# Nanobody mutations against baculoviral IAP repeat-containing protein 5

The target is baculoviral IAP repeat-containing protein 5 from Cnidaria.

Target sequence: MIEENNNLEFSMHMEKNRKATFVDWPYDDESCLCNSKNMAEAGFFRLKSENEPDLVKCFVCLKQLDGWEPEDDPWKEHKYHSSKCAFIKLNKKECDWTMDDFLKIEAERQKSRVRFHIEQQIEHYKQEAVKSREFIEKII

Starting nanobody, numbered sequentially along the chain: EVQLVESGGGLVQAGGSLGLSCSASGLDVSFYANGWYRQAPGKQREFVARIYRSGREIYADTVKGRFTISRDNAKNTVYLQMNSLKPEDTAVYYCSSREKFGAPYWGQGTLVTVSS

Computed backbone of the complex, before any changes:
């Protein structure tokens, strides 16, 4: 699971690869601020989801956002919802990145993947604790 | 407290039409993105349609051209007009309302059965 997504999400370092994920994006007319171009520039790629047609994820901080409105500015929303994201803090166009910038972003991306995995494990243990408490309550 | 109440479900012949309503209380639908989802027995809940605050509408590919979402802000009600119904449209239909980037509120659902 975590290993299978790593190769795809690593390719999302390239803005053009992020933009390519926005096939049939609902907001791609020129009047929308949250168009695929602006989404990709803000670090987002689209997640395929049968449940949420506008679900996107940042390739660095892994923040997922949906519920977009045409007037939403992807950069501003990314910054507001994930102000500590290294991609947001770097604030450089892709063409201006140095190798040092790339390595720092990749290190932060890997930290985010580890943090996400740990959070998933904590949630799993919380659910197991609930089941155990419910079992104990039944035998008392 | 927020409540979403669906109505209008029932049994309909294939090729027929059915209109669903979602009455909201405890929130003003004009400030939310409003949507319809459905869940067939043994399947995951799937997206059907959404109407945004701006009035922009989006639809699942499986219902485009057949279903129309609308909203009446004065009645605080969201609608789903379903035409050219197919047996595959049989499901429990759920109304949803959500703030931008927030967790959705859900209704209790209304059953739609399409017989062949």
């Amino acid at each position: 699971m975590i290993e299978e997504n790593n190769n795809l999400e690593f390719s999302m370092h390239m803005e053009k690869n992020r933009k390519a994920t926005f096939v049939d994006w609902p907001y791609d007319d020129e009047s929308c601020l949250c168009n695929s171009k602006n989404m990709a520039e803000a670090g987002f790629f689209r997640l395929k989801s049968e449940n949420e047609p506008d679900l996107v994820k940042c390739f660095v901080c892994l923040k997922q956002l949906d519920g977009w409105e045409p007037e939403d500015d992807p950069w501003k929303e990314h910054k507001y919802h994930s102000s500590k994201c290294a991609f947001i803090k770097l604030n450089k166009k892709e063409c201006d990145w140095t190798m040092d910038d790339f390595l720092k972003i990749e290190a932060e991306r890997q930290k985010s993947r580890v943090r996400f995995h740990i959070e998933q494990q904590i949630e799993h243990y919380k659910q197991e604790a609930v089941k155990s408490r419910e079992f104990i309550e039944k035998i008392i | 407290e927020v409540q979403l109440v669906e109505s209008g479900g029932g049994l309909v012949q294939a090729g027929g039409s059915l209109g669903l309503s979602c009455s909201a209380s405890g929130l003003d639908v004009s400030f939310y993105a409003n949507g319809w989802y459905r869940q067939a027995p043994g399947k995951q809940r799937e997206f059907v349609a959404r109407i945004y605050r701006s009035g922009r509408e989006i639809y699942a590919d499986t219902v485009k051209g057949r279903f129309t979402i609308s909203r009446d802000n004065a009645k605080n009600t969201v609608y789903l007009q379903m035409n050219s119904l197919k047996p595959e449209d049989t499901a429990v239909y759920y109304c949803s309302s959500r703030e931008k980037f927030g967790a959705p509120y859900w209704g209790q659902g209304t059953l739609v059965t399409v017989s062949s």

All structures and binding effects here are computed rather than measured.

## Step 1: S54→Y

Relative to the running best, still the starting nanobody, S54→Y is predicted to disfavor complex formation. The CDR2 serine only grazes target E69, and with tyrosine the complex cannot be modelled reliably. A large ring may not fit here. S54 stays.

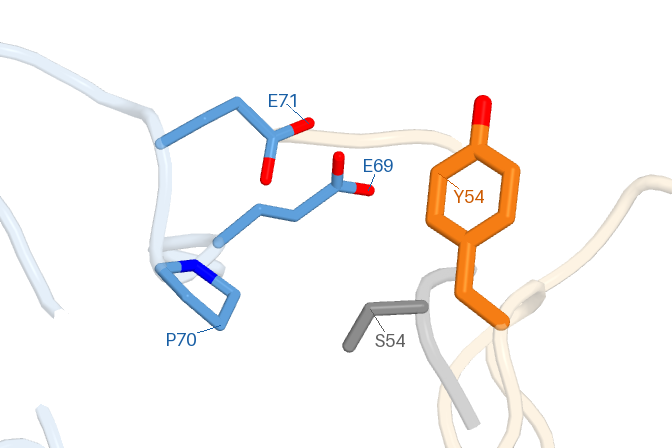
S54→Y near target E69, P70 and E71, with the old side chain gray, the new one orange and target residues blue. The close-ups each come from a single predicted structure, whose polar contacts are dashed; only those that persist from model to model count as bonds in the text.

## Step 2: R98→N

Once R98→N is made, the predicted interaction is undermined. In CDR3, R98 forms salt bridges with target E52 and D66. Asparagine is shorter and neutral, so it cannot replace that charge pairing, and no trustworthy binding mode emerges. R98 stays.

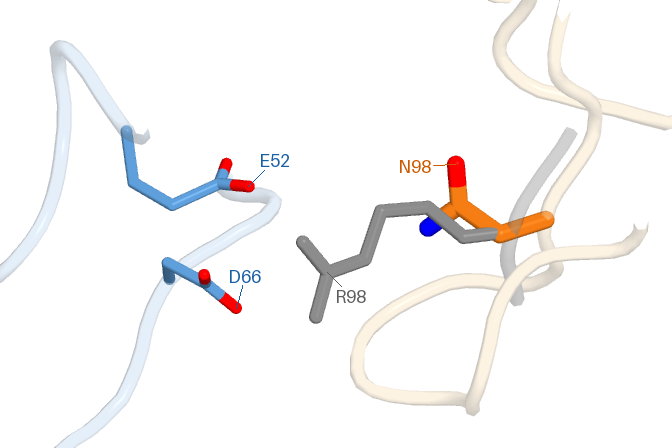
R98→N with target E52 and D66.

## Step 3: I58→Y

Computed affinity following I58→Y turns out essentially unchanged. This CDR2 isoleucine rests against target P26 and P53. Tyrosine keeps only P26, and binder R56 loses its hydrogen bond to the P26 backbone. These losses seem to cost little, but with nothing gained, I58 stays.

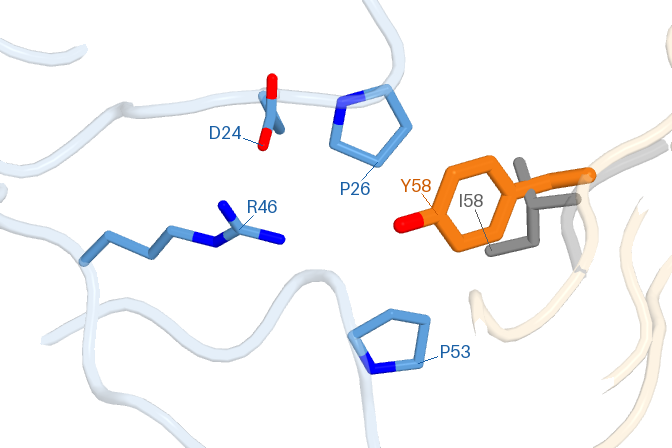
I58→Y with target D24, P26, R46 and P53.

## Step 4: R98→S

The prediction for R98→S is a probable loss in affinity. Serine has neither the reach nor the charge for arginine's salt bridges to target E52 and D66, and the binder's placement again becomes uncertain. The mutation is dropped.

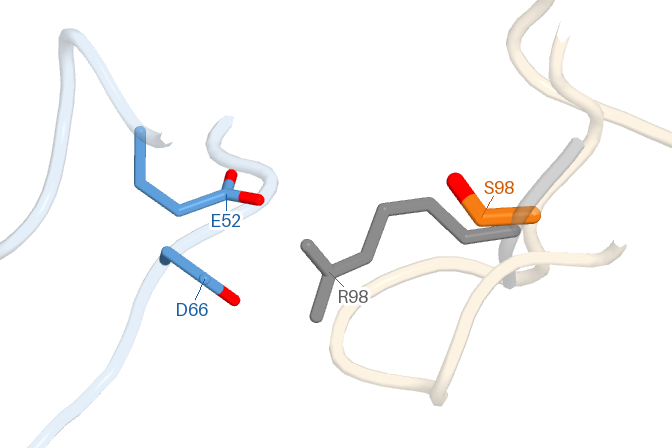
R98→S with target E52 and D66.

## Step 5: R56→G

Given R56→G, modelled binding stays about level. This CDR2 arginine hydrogen-bonds to the backbone of target P26, lies against Y27 and pairs with D29. Glycine makes no lasting contact, which suggests that arginine contributes little overall, perhaps because ordering a flexible, hydrated side chain offsets its interactions. R56 stays.

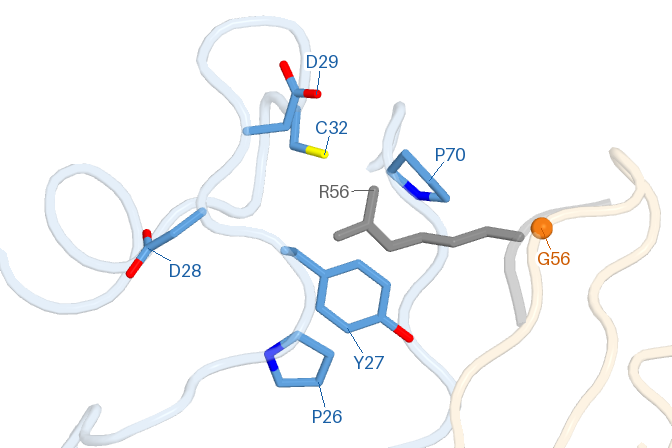
R56→G with target P26, Y27, D29 and neighboring residues.

## Step 6: R56→F

Following R56→F, the complex is predicted to be more stable. Phenylalanine gives up the hydrogen bond and salt bridge and settles against target Y27, D29, C32 and P70. A rigid nonpolar ring plausibly covers this patch better than arginine does.

In CDR3, binder F101 gains a backbone hydrogen bond with target G67 and loses its packing on D66, while binder K100 stops packing on target D72. This design becomes the running best.

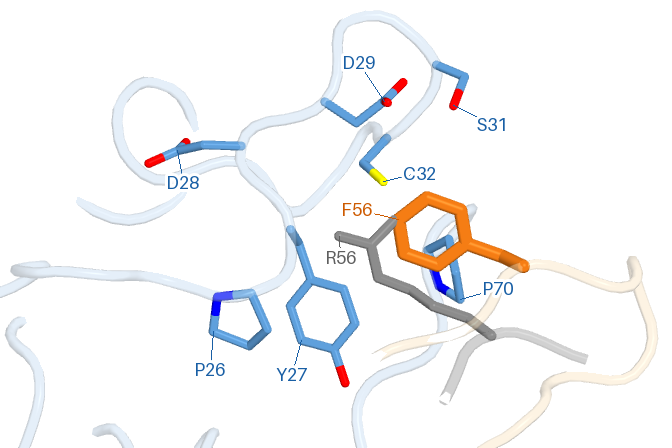
R56→F with target Y27, D29, C32, P70 and neighboring residues.

## Step 7: F56→K

Relative to the running best, F56→K seems in the model to strongly disfavor complex formation. Of the ring's partners on the target, lysine keeps only Y27. Binder Y52 also loses target P70, and binder F101 loses its bond to G67. Positive charge appears to be a poor substitute for nonpolar surface here. F56 stays.

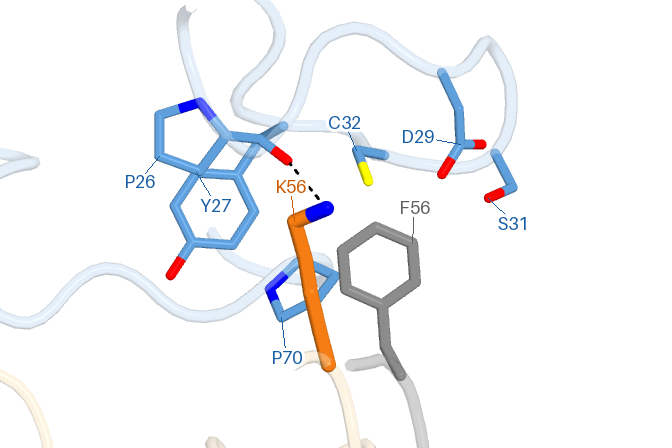
F56→K with target Y27, D29, C32, P70 and neighboring residues.

## Step 8: F101→L

Once F101→L is made, the computed interaction is weakened. F101 nestles among target L65, G67, W68, D72, E77 and H81. Leucine keeps the G67 backbone bond and picks up D66, but loses L65 and D72, so it probably fills the site less well.

Elsewhere, binder Y52 and K100 gain packing on target W68 and D72 respectively, and binder F56 loses target D29. F101 stays.

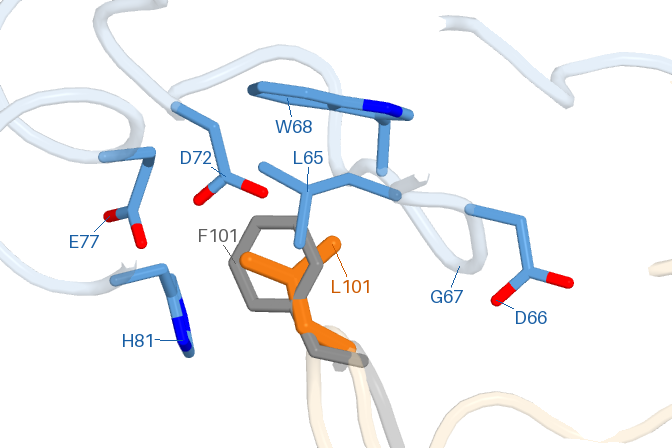
F101→L with target L65, G67, W68, D72, E77 and H81.

## Step 9: S54→N

Predicted affinity following S54→N turns out higher. Serine has no persistent target contact in the running best, and asparagine only brushes target P70 and E71. Such faint contacts do not explain the gain. N54 joins F56 in the running best.

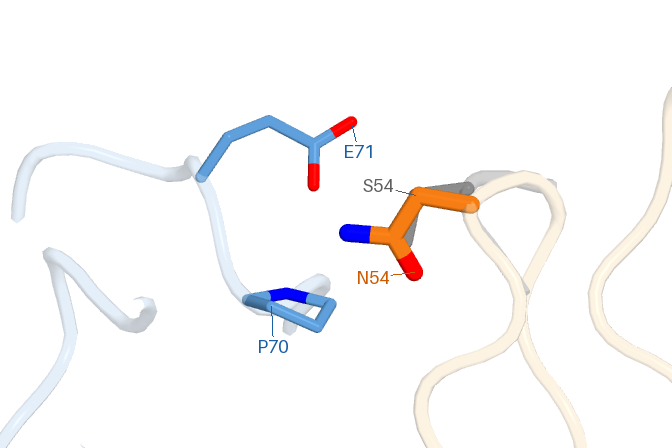
S54→N with target P70 and E71.

## Step 10: A33→I

For A33→I, the model points to a probable loss in affinity. This CDR1 alanine is just within reach of target E69, and isoleucine presses against it. A branched hydrocarbon may crowd the carboxylate or shield it from water without offering a polar partner. A33 stays.

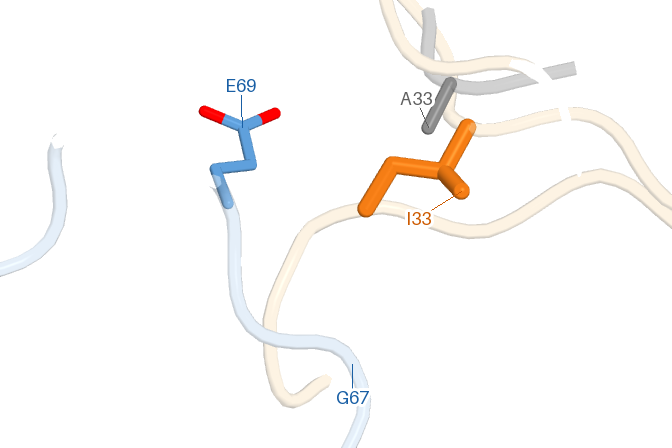
A33→I with target G67 and E69.

## Step 11: R53→Y

Given R53→Y, predicted binding drops. In CDR2, R53 forms salt bridges with target E69 and E71. Tyrosine instead hydrogen-bonds to and leans on E71, while binder F56 regains a contact with target Y27 that had lapsed in the running best. A bulky ring may sit poorly beside this acidic loop. R53 stays.

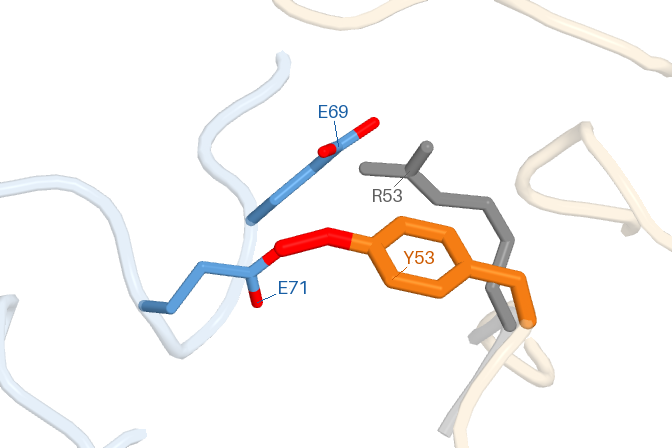
R53→Y with target E69 and E71.

## Step 12: F101→W

Following F101→W, the modelled complex is much less stable. Tryptophan still meets target L65, W68, E77 and H81 and adds D66, but loses D72 and G67, including the backbone hydrogen bond. Binder Y37 stops packing on target E52, though F56 regains target Y27. Taken with the leucine result, this suggests a site closely matched to phenylalanine, which stays.

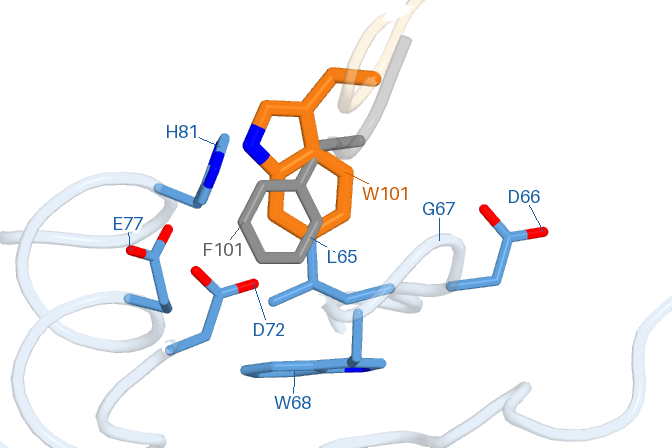
F101→W with target L65, D66, G67, W68, D72, E77 and H81.

## Step 13: F56→S

Relative to the running best, F56→S is expected to heavily disfavor complex formation. The ring covers target D29, C32 and P70, whereas serine scarcely reaches P70. Like the lysine result, this points to the value of covering the patch. F56 stays.

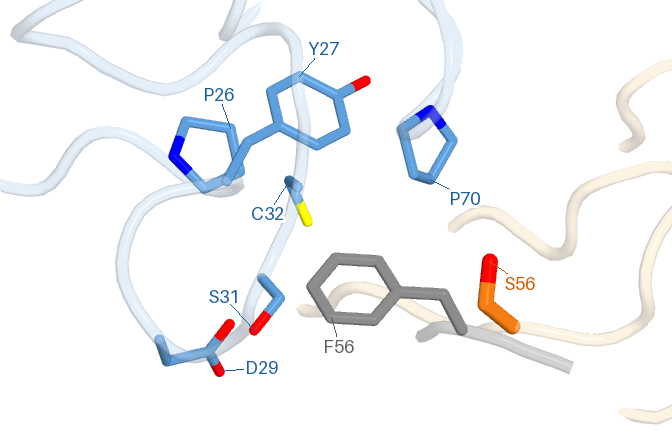
F56→S with target D29, C32, P70 and neighboring residues.

## Step 14: R53→N

Once R53→N is made, the predicted interaction is about as strong as in the running best. The salt bridges to target E69 and E71 vanish with no stable replacement, and binder F56 regains target Y27. Those bridges thus look dispensable, so lost charge alone is unlikely to explain the tyrosine result. R53 stays.

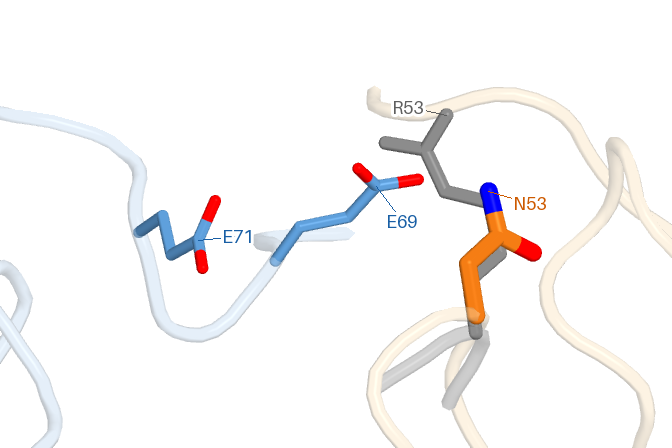
R53→N with target E69 and E71.

## Step 15: R98→A

Computed affinity following R98→A turns out far lower. Alanine loses arginine's salt bridges to target E52 and D66 and its packing on D66 and G67. Binder F101 also loses its backbone bond to G67. Added contacts from binder Y52, F56 and F101 to target W68, Y27 and D66, respectively, do not compensate. R98 looks like an anchor and stays.

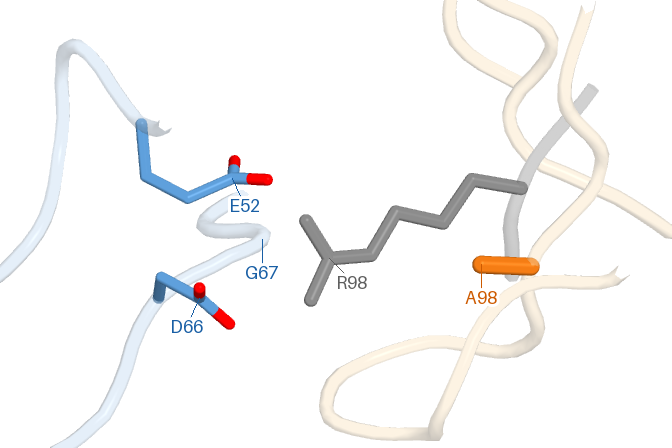
R98→A with target E52, D66 and G67.

## Step 16: Y52→H

The prediction for Y52→H is a probable gain in affinity. This CDR2 tyrosine hydrogen-bonds to target Y27 and the W68 backbone, and packs against Y27, E69 and P70. Histidine keeps the packing and the Y27 bond but trades the W68 bond for one to E69. The smaller, polar ring may suit that carboxylate better.

Binder F56 also regains target Y27, though this accompanies unfavorable mutations too. H52 is carried forward.

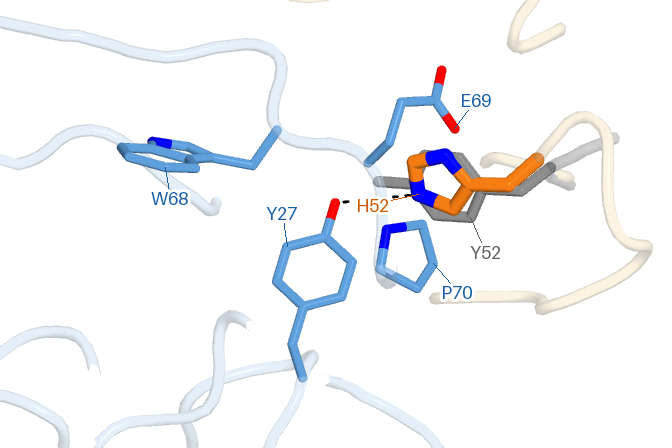
Y52→H with target Y27, W68, E69 and P70.

## Final design: Y52→H/S54→N/R56→F

The best design overall carries these CDR2 mutations. It is predicted to bind far better than the starting nanobody, with a confidently modelled interface.

Final sequence: EVQLVESGGGLVQAGGSLGLSCSASGLDVSFYANGWYRQAPGKQREFVARIHRNGFEIYADTVKGRFTISRDNAKNTVYLQMNSLKPEDTAVYYCSSREKFGAPYWGQGTLVTVSS

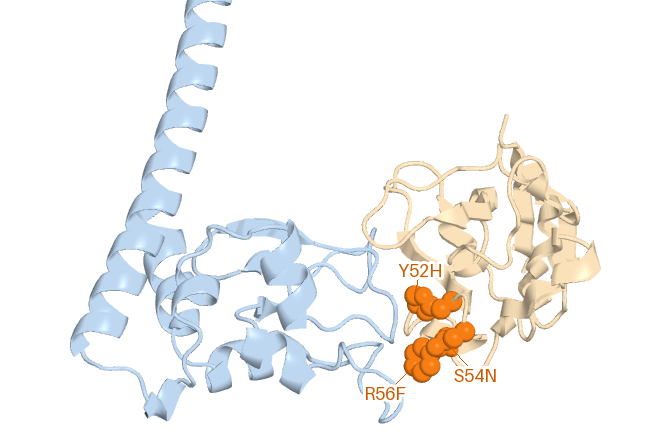
The final complex, with the target pale blue, the binder pale orange and the side chains that differ from the start as orange spheres.

## What the target wants from a binder

The predictions favor well-fitted rings and selectively placed charge on this acidic, mostly loop-based surface. In CDR3, they favor arginine at 98, between target E52 and D66, and phenylalanine at 101, against L65, W68 and H81. In CDR2, they favor phenylalanine at 56, covering target Y27, C32 and P70, and histidine at 52, bonded to Y27 and E69. Asparagine is preferred at 54, for unclear reasons.

Binder Y37 and R50 also engage target E52, binder F47 meets the backbone of target E50, and binder K100 pairs with target D72 and E77, but none of these is tested by mutation.

The predictions argue against short neutral residues at binder position 98, leucine or tryptophan at 101, lysine or serine in place of F56, isoleucine at 33, and tyrosine at 53 or 54. Salt bridges are not equally valuable: those of R98 appear crucial, whereas those of R53 and the original R56 can go at little predicted cost.